# Reading a minibinder's interface with a TonB C-terminal domain

Target, a TonB C-terminal domain-containing protein from Sphaerotilaceae: MFERNKGAIYALYNRALREDPSLQGKVVLELKIAPAGDVVGVRIVSSELHASELEGKLLARVRQFDFGAKDVEQMVVSWPVDFLPS

Starting binder, a 93-residue minibinder: SPYEEIEKRSEEIVEKLLERLKKNNGILDLEDVKEIMKEVFPDISDEEAERYARIVQEGPALVIKAAMRLGAGTLNIEELPDGSPLFRFEPKQ

Computed backbone of the complex, before any changes:
């Protein structure tokens, strides 16, 4: 199955929008990915959301990502996400 | 769907992304990924190739997999003024 990482976090955002329609902004995430492809660390580097509950859910969900890498080295990814109402 | 087509060819796409990252000294932009989509899916239009490329860059698992094959380091994902991602791999010294 192909990766749907952005869709998973956008689903969290869309649910939060129903409770607070003003939510929007950029979030920069830093991921630490182990050689096996699993996420071993995630943090918010910066956030315009000002929404600690949503931010906590984002961190928890991203921690569950798995990139399925094989015979590789640890990777750090800086991932900016721009949340905009559709 | 583009998502299903990309999934079916995902290993080939990762290999081409890796080769392009090596060629470009760790840099990958929308045009790089569009070219790869046309190589993998030779019958698609330029407009479709851009759509496929944006899916690959936005999701960005295949690029992450390719970057991980380069070695230890940091993959920075930047946003260009047109909204498209720029990937920059910085190897660990």
């Amino acid at each position: 199955m192909f990766e749907r990482n952005k869709g998973a976090i956008y689903a969290l955002y869309n649910r939060a929008l129903r409770e607070d329609p003003s939510l929007q902004g950029k979030v920069v995430l830093e991921l630490k990915i182990a050689p096996a492809g699993d996420v071993v660390g995630v943090r918010i580097v910066s956030s315009e959301l000002h929404a600690s509950e949503l931010e906590g859910k984002l961190l928890a969900r991203v921690r569950q990502f798995d990139f399925g890498a094989k015979d590789v080295e640890q990777m750090v990814v800086s991932w900016p996400v721009d949340f905009l109402p559709s | 769907s583009p998502y299903e087509e990309i999934e079916k060819r995902s290993e080939e796409i990762v290999e081409k992304l890796l080769e392009r990252l090596k060629k470009n000294n760790g840099i990958l932009d929308l045009e790089d990924v569009k070219e790869i989509m046309k190589e993998v899916f030779p019958d698609i239009s330029d407009e479709e190739a851009e759509r496929y490329a944006r899916i690959v860059q936005e999701g960005p698992a295949l690029v992450i997999k390719a970057a991980m094959r380069l070695g230890a380091g940091t993959l920075n994902i930047e946003e260009l003024p047109d909204g498209s991602p720029l990937f920059r791999f910085e190897p660990k010294q």

The binder's first strand pairs with the target's backbone at Val76 and Ser78. Its fourth helix covers a hydrophobic target patch including Ile33, Phe67, Val72 and Met75, while its first helix meets target Met1 and Phe2.

All structures and binding outcomes here are predictions, with no affinity measurements behind them. Each mutant changes the best binder so far, called the parent sequence.

## 1. P60F and M68F

This pair is expected to hurt. In the parent sequence, binder Pro60 rests on target Trp79, and binder Met68 nestles among target Ile33, Ala69, Val72 and Met75. The mutant has no reliable pose; either rigid ring may be too bulky.

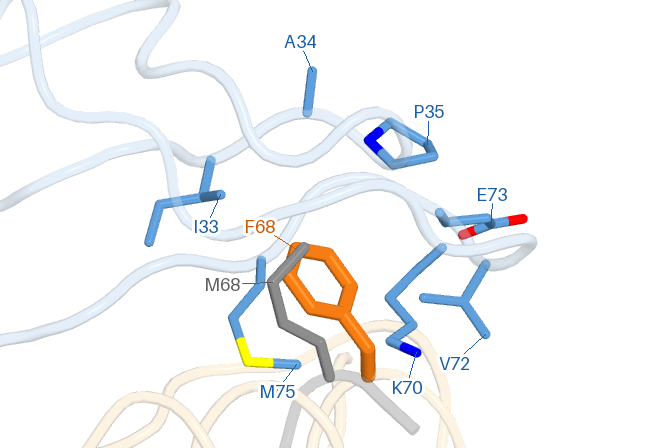
M68F near target Ile33, Val72 and Met75, with the old side chain gray, the new one orange and target residues blue. Here and below, any dashes link polar atoms that lie close in one sampled model; only those that persist from model to model count as bonds in the text.

## 2. E58Q, M68A and F89H

Predicted binding is about unchanged. Binder Gln58 gains a hydrogen bond to target Lys6, but Ala68 keeps only target Val72 and Met75, and binder His89 largely lets go of that methionine. Gains and losses may cancel, and the parent sequence stays.

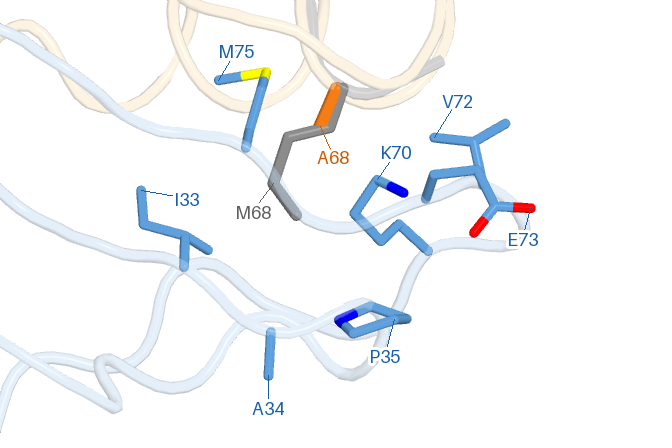
M68A near target Ile33, Val72 and Met75.

## 3. E4K, M68F and I77T

The result is a predicted loss, with no dependable pose. Binder Glu4 had no lasting contact, so suspicion falls on the ring at 68 and on polar threonine replacing binder Ile77, which lay against target Trp79 and Pro80.

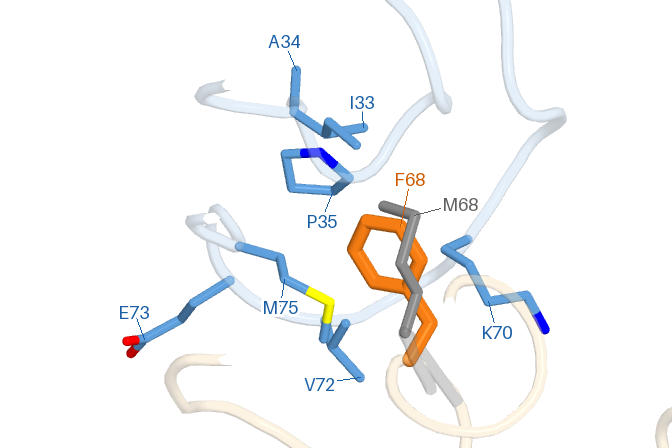
M68F beside target Ile33, Val72 and Met75.

## 4. A61D and F89Y

This mutant is a better predicted binder and becomes the parent sequence. Binder Ala61 touched only target Phe67; aspartate also reaches target Phe2 and hydrogen-bonds to target Asn5, whose amide suits a carboxylate. Binder Tyr89 preserves the packing on target Met75. Position 61 looks the likelier contributor, though it is not tested alone.

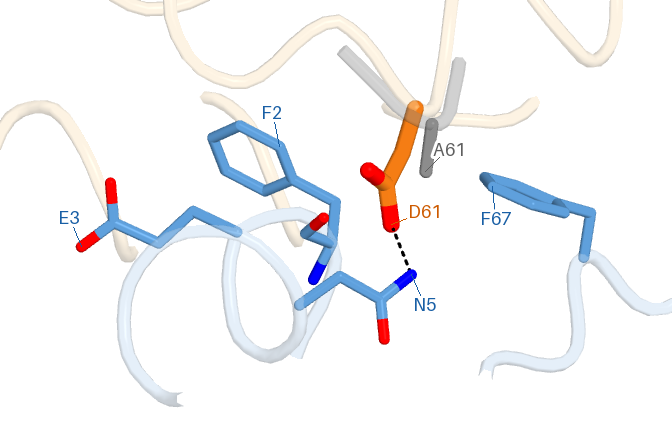
A61D among target Phe2, Asn5 and Phe67.

## 5. R69K and L75D

A large predicted loss follows, and the pose becomes uncertain. Binder Arg69 leaned on target Val72, and lysine keeps its charge. Binder Leu75 paired with target Val76 and Ser78 and packed on target Val77. Aspartate there would probably bury a charge, and it is a poor strand former.

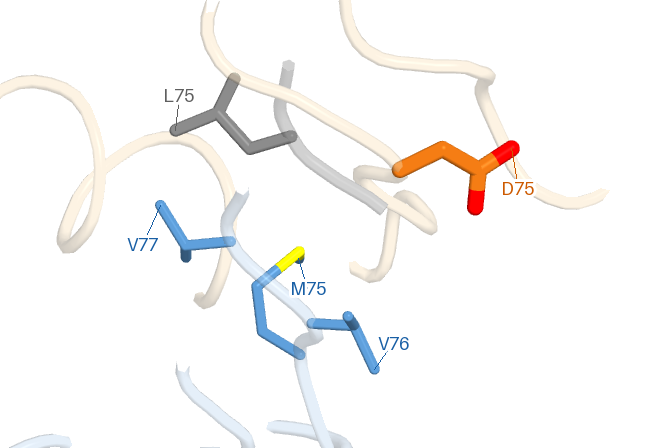
L75D, laid onto the earlier design's pose, near target Met75, Val76 and Val77.

## 6. G71N and A72L

These changes are expected to hurt badly. Binder Gly71 and Ala72 form the loop into the pairing strand, skimming target Glu73. No trustworthy pose emerges, perhaps because this turn needs glycine's flexibility or lacks room for leucine.

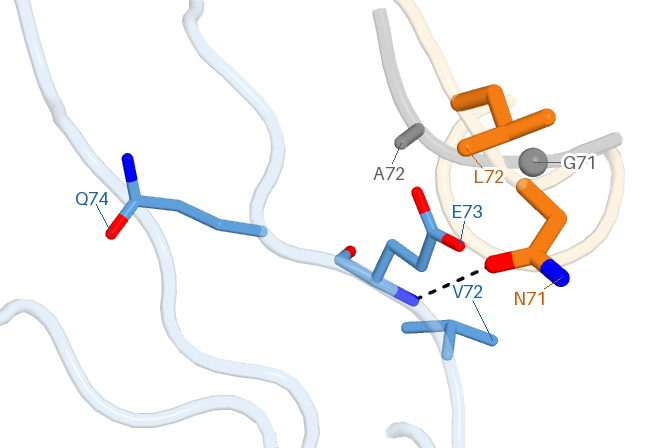
G71N and A72L near target Val72, Glu73 and Gln74.

## 7. P60D and E90R

The mutant is a far poorer predicted binder and cannot be placed reliably. Aspartate replaces the proline ring that met target Trp79. Binder Glu90 had no persistent target contact, so any harm from reversing its charge is not explained by the contacts.

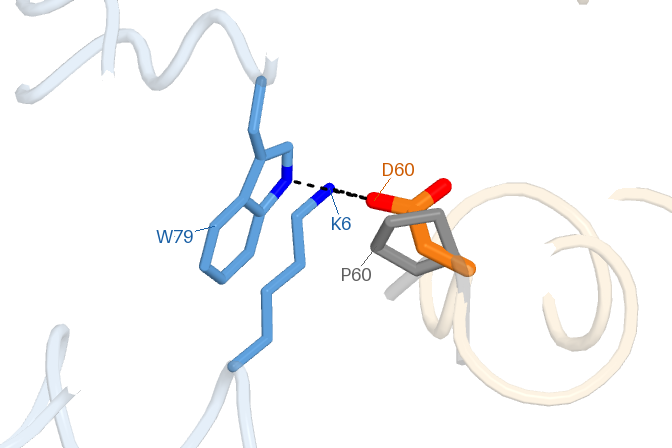
P60D near target Lys6 and Trp79.

## 8. D61L, G73N and E79W

Together these give a large predicted loss, without a credible pose. Leucine cannot make binder Asp61's hydrogen bond to target Asn5, and tryptophan cannot make binder Glu79's salt bridge to target Lys26. Asparagine may also crowd the spot where binder Gly73 pairs with target Gln74 and Val76.

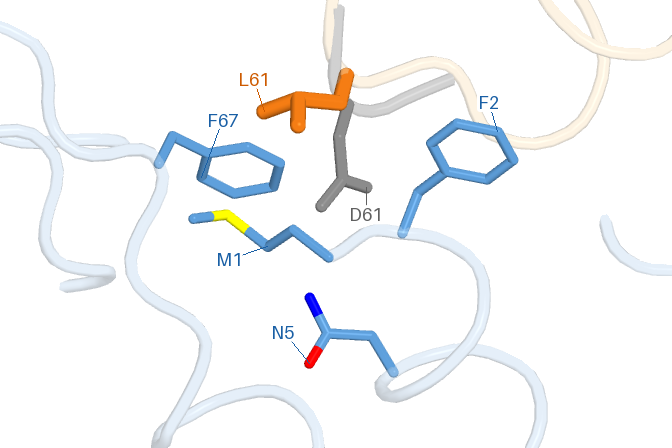
D61L among target Phe2, Asn5 and Phe67.

## 9. E58A, G73A and L75V

The predicted loss is again large, and no pose is convincing. Alanine removes the carboxylate with which binder Glu58 bridged to target Lys6. The other changes sit in the paired strand, where an added methyl at 73 or a shorter, branched side chain at 75 could spoil the fit.

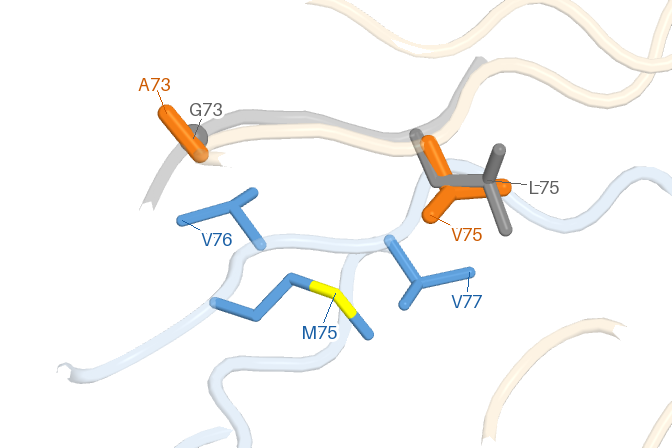
L75V and G73A near target Met75, Val76 and Val77.

## 10. E58Q, G59E and Y89F

This combination is expected to hurt. Binder Glu59 packs on target Phe2 and Lys6, which glycine only grazed, but neutral Gln58 gives up the salt bridge to that lysine. Binder Phe89 still meets target Met75, while binder Gly73 loses its backbone bond to target Gln74. The lost polar bonds may outweigh the added packing.

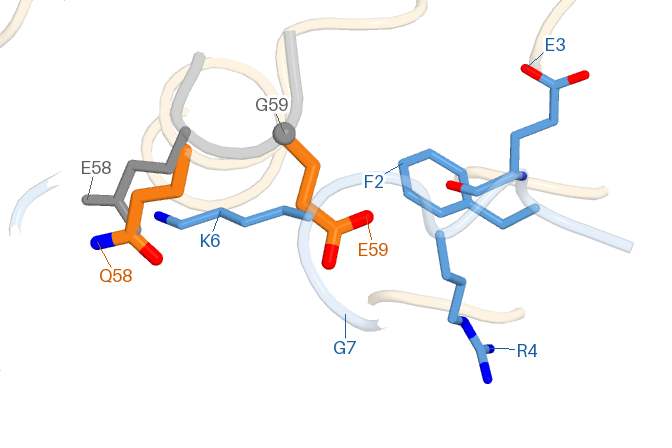
G59E and E58Q near target Phe2 and Lys6.

## 11. G71F and I77V

The pair makes a much poorer predicted binder, with no settled pose. Phenylalanine puts bulk into the binder loop that brushed target Glu73, Gln74 and Met75. Valine trims a carbon from the side chain lying on target Trp79 and Pro80. Either could be responsible.

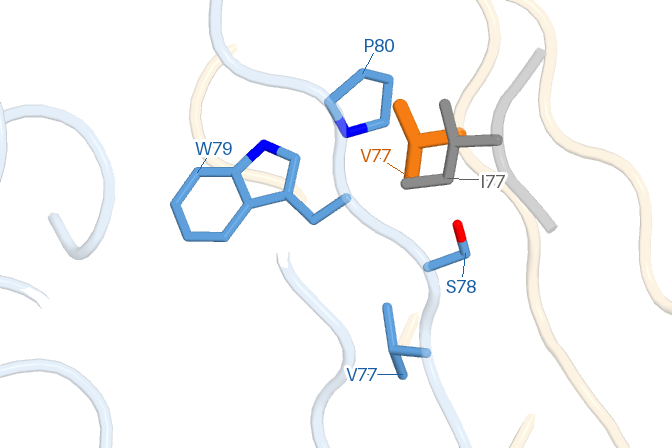
I77V near target Val77, Trp79 and Pro80.

## 12. E7K and M68T

These changes are expected to hurt severely, and the pose is left in doubt. Binder Glu7 hydrogen-bonded to the backbone of target Met1 and Phe2; lysine cannot accept such bonds. Threonine at 68 is short, polar and awkward in a helix, so it probably suits methionine's hydrophobic patch poorly.

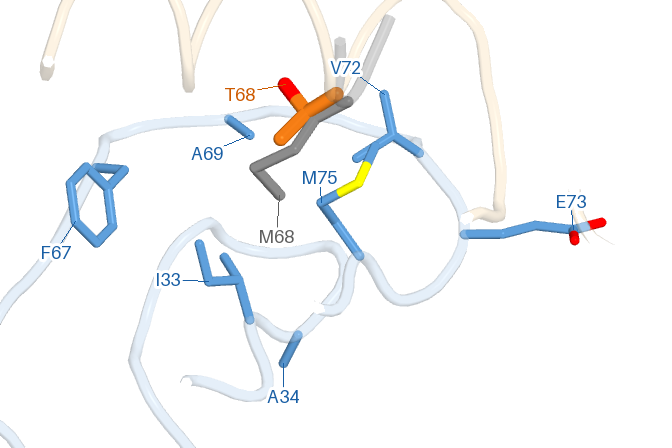
M68T near target Ile33, Ala69, Val72 and Met75.

## 13. G59N and K65L

This mutant brings a predicted gain and is the new parent sequence. Binder Asn59 packs on target Phe2 and Glu3, where glycine offered little. Binder Leu65 keeps lysine's contact with target Phe67 and adds target Ala69, plausibly a better match for a nonpolar surface. The gain comes even though binder Glu58 trades its salt bridge with target Lys6 for a backbone hydrogen bond.

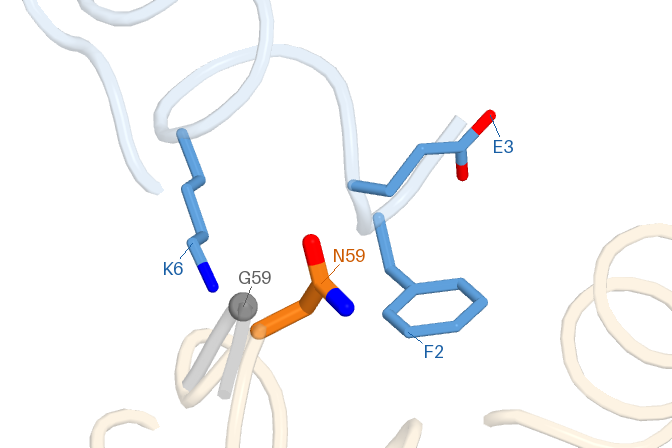
G59N near target Phe2, Glu3 and Lys6.

## 14. E7K and M68K

The outcome is a large predicted loss, with no reliable pose. Binder Glu7 packed on target Met1 and sat near the like-charged target Glu3, so lysine might seem attractive there. However, Lys68 brings a charge to target Ile33, Val72 and Met75. Both E7K mutants also alter position 68, so the effects cannot be separated.

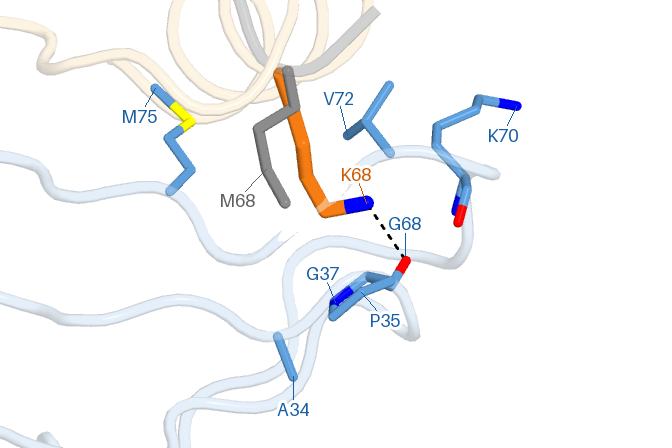
M68K near target Ala34, Val72 and Met75.

## 15. L75G and I77L

This is a far poorer predicted binder, lacking a dependable pose. Glycine removes the binder side chain that touched target Met75 and may loosen the strand. Leucine at 77 stays hydrophobic but lacks isoleucine's strand-favoring branching, and may sit differently on target Trp79 and Pro80.

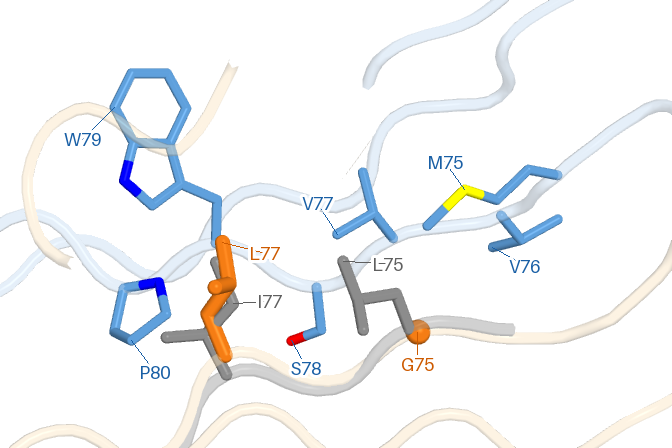
I77L and L75G along the target strand from Met75 to Pro80.

## 16. P60D and R69K

The changes are expected to hurt. Binder Asp60 replaces proline's packing with a hydrogen bond to target Trp79 and a salt bridge to target Lys6, and binder Lys69 settles on target Val72. Meanwhile, binder Glu7 and Asn59 lose packing on target Met1 and Glu3, respectively. Exposed polar bonds may not repay those losses. The surviving pose suggests that L75D and E90R mattered in mutants 5 and 7, although the parent sequence differed.

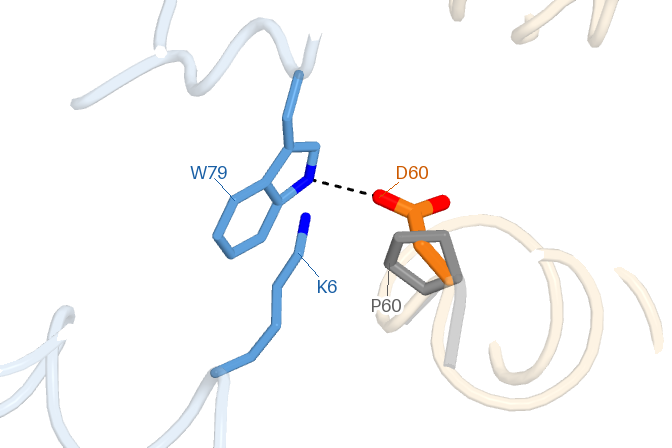
P60D beside target Lys6 and Trp79.

## 17. Y3E and E58P

The mutant is a poorer predicted binder. Binder Tyr3 covered target Phe2 and Glu3; glutamate only grazes the latter, a like charge. Binder Pro58 loses the backbone bond to target Lys6, and binder Ile6 and Ile55 both leave target Phe2. Uncovering that aromatic ring is a plausible cost.

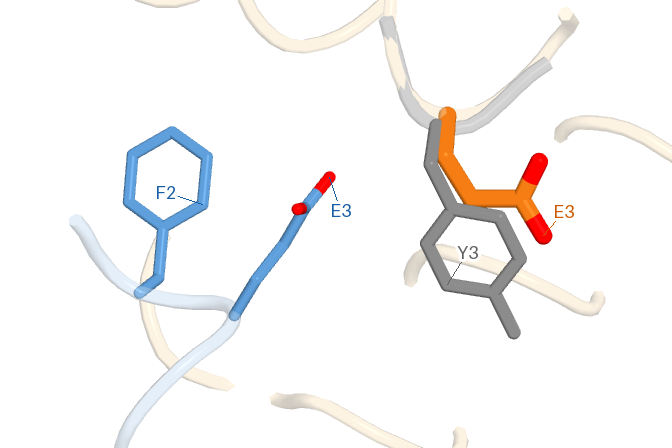
Y3E near target Phe2 and Glu3.

## 18. L70V, N76H and P85K

These changes yield a large predicted gain and are kept. Binder position 70 has no sustained target contact before or after, His76 only brushes target Ser78 as asparagine did, and Lys85 just reaches target Pro80. Elsewhere, binder Glu58 regains its salt bridge to target Lys6, and binder Thr74 and Ile77 add packing on target Val76 and Val77, respectively. The changed residues' own contacts do not explain the gain; a better-seated binder strand is one possibility.

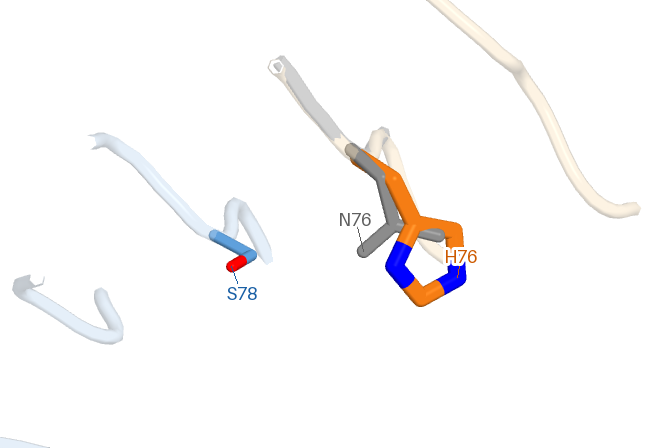
N76H beside target Ser78.

## The best design

Mutant 18 is the best overall, a far better predicted binder than the start, with a confidently modelled interface. It carries G59N, A61D, K65L, L70V, N76H, P85K and F89Y.

Final sequence: SPYEEIEKRSEEIVEKLLERLKKNNGILDLEDVKEIMKEVFPDISDEEAERYARIVQENPDLVILAAMRVGAGTLHIEELPDGSKLFRYEPKQ

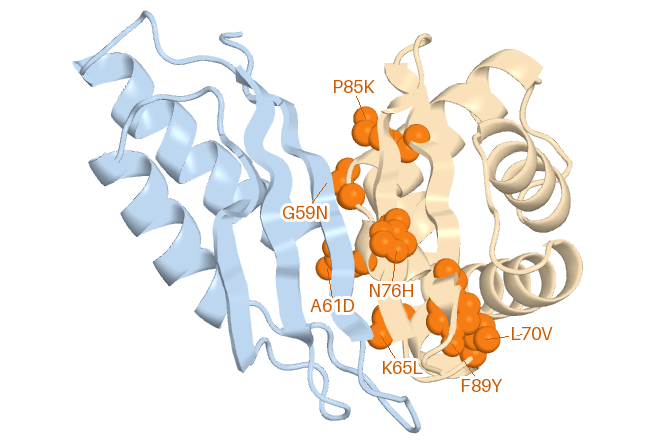
The whole final complex, with the target pale blue, the binder pale orange and side chains that differ from the start as orange spheres.

## What this target wants

Because the changes came in groups, preferences at single positions are inferences. The predictions favor a binder strand paired with target Gln74, Val76 and Ser78, with glycine at binder position 73, leucine at 75 and isoleucine at 77. Every mutant altering one of those three, or binder Gly71 in the preceding loop, is a predicted loss.

Over the hydrophobic patch, they favor nonpolar binder residues: Ile64, Leu65 and flexible Met68, with aromatic Tyr89 on target Met75. Alanine at 68 appears tolerable, whereas phenylalanine, threonine and lysine occur only in poorer predicted binders. Binder Pro60 appears to suit target Trp79.

Around target Phe2, the predictions favor close cover from binder Tyr3, Ile6, Ile55, Asn59 and Leu62. Acidic binder residues supply the polar partners: Glu7 for the target's N-terminal backbone, Asp61 for target Asn5, Glu58 for target Lys6 and Glu79 for target Lys26. They disfavor charges on the hydrophobic surfaces, extra bulk at the entry to the strand, and new polar bonds bought at the expense of existing packing.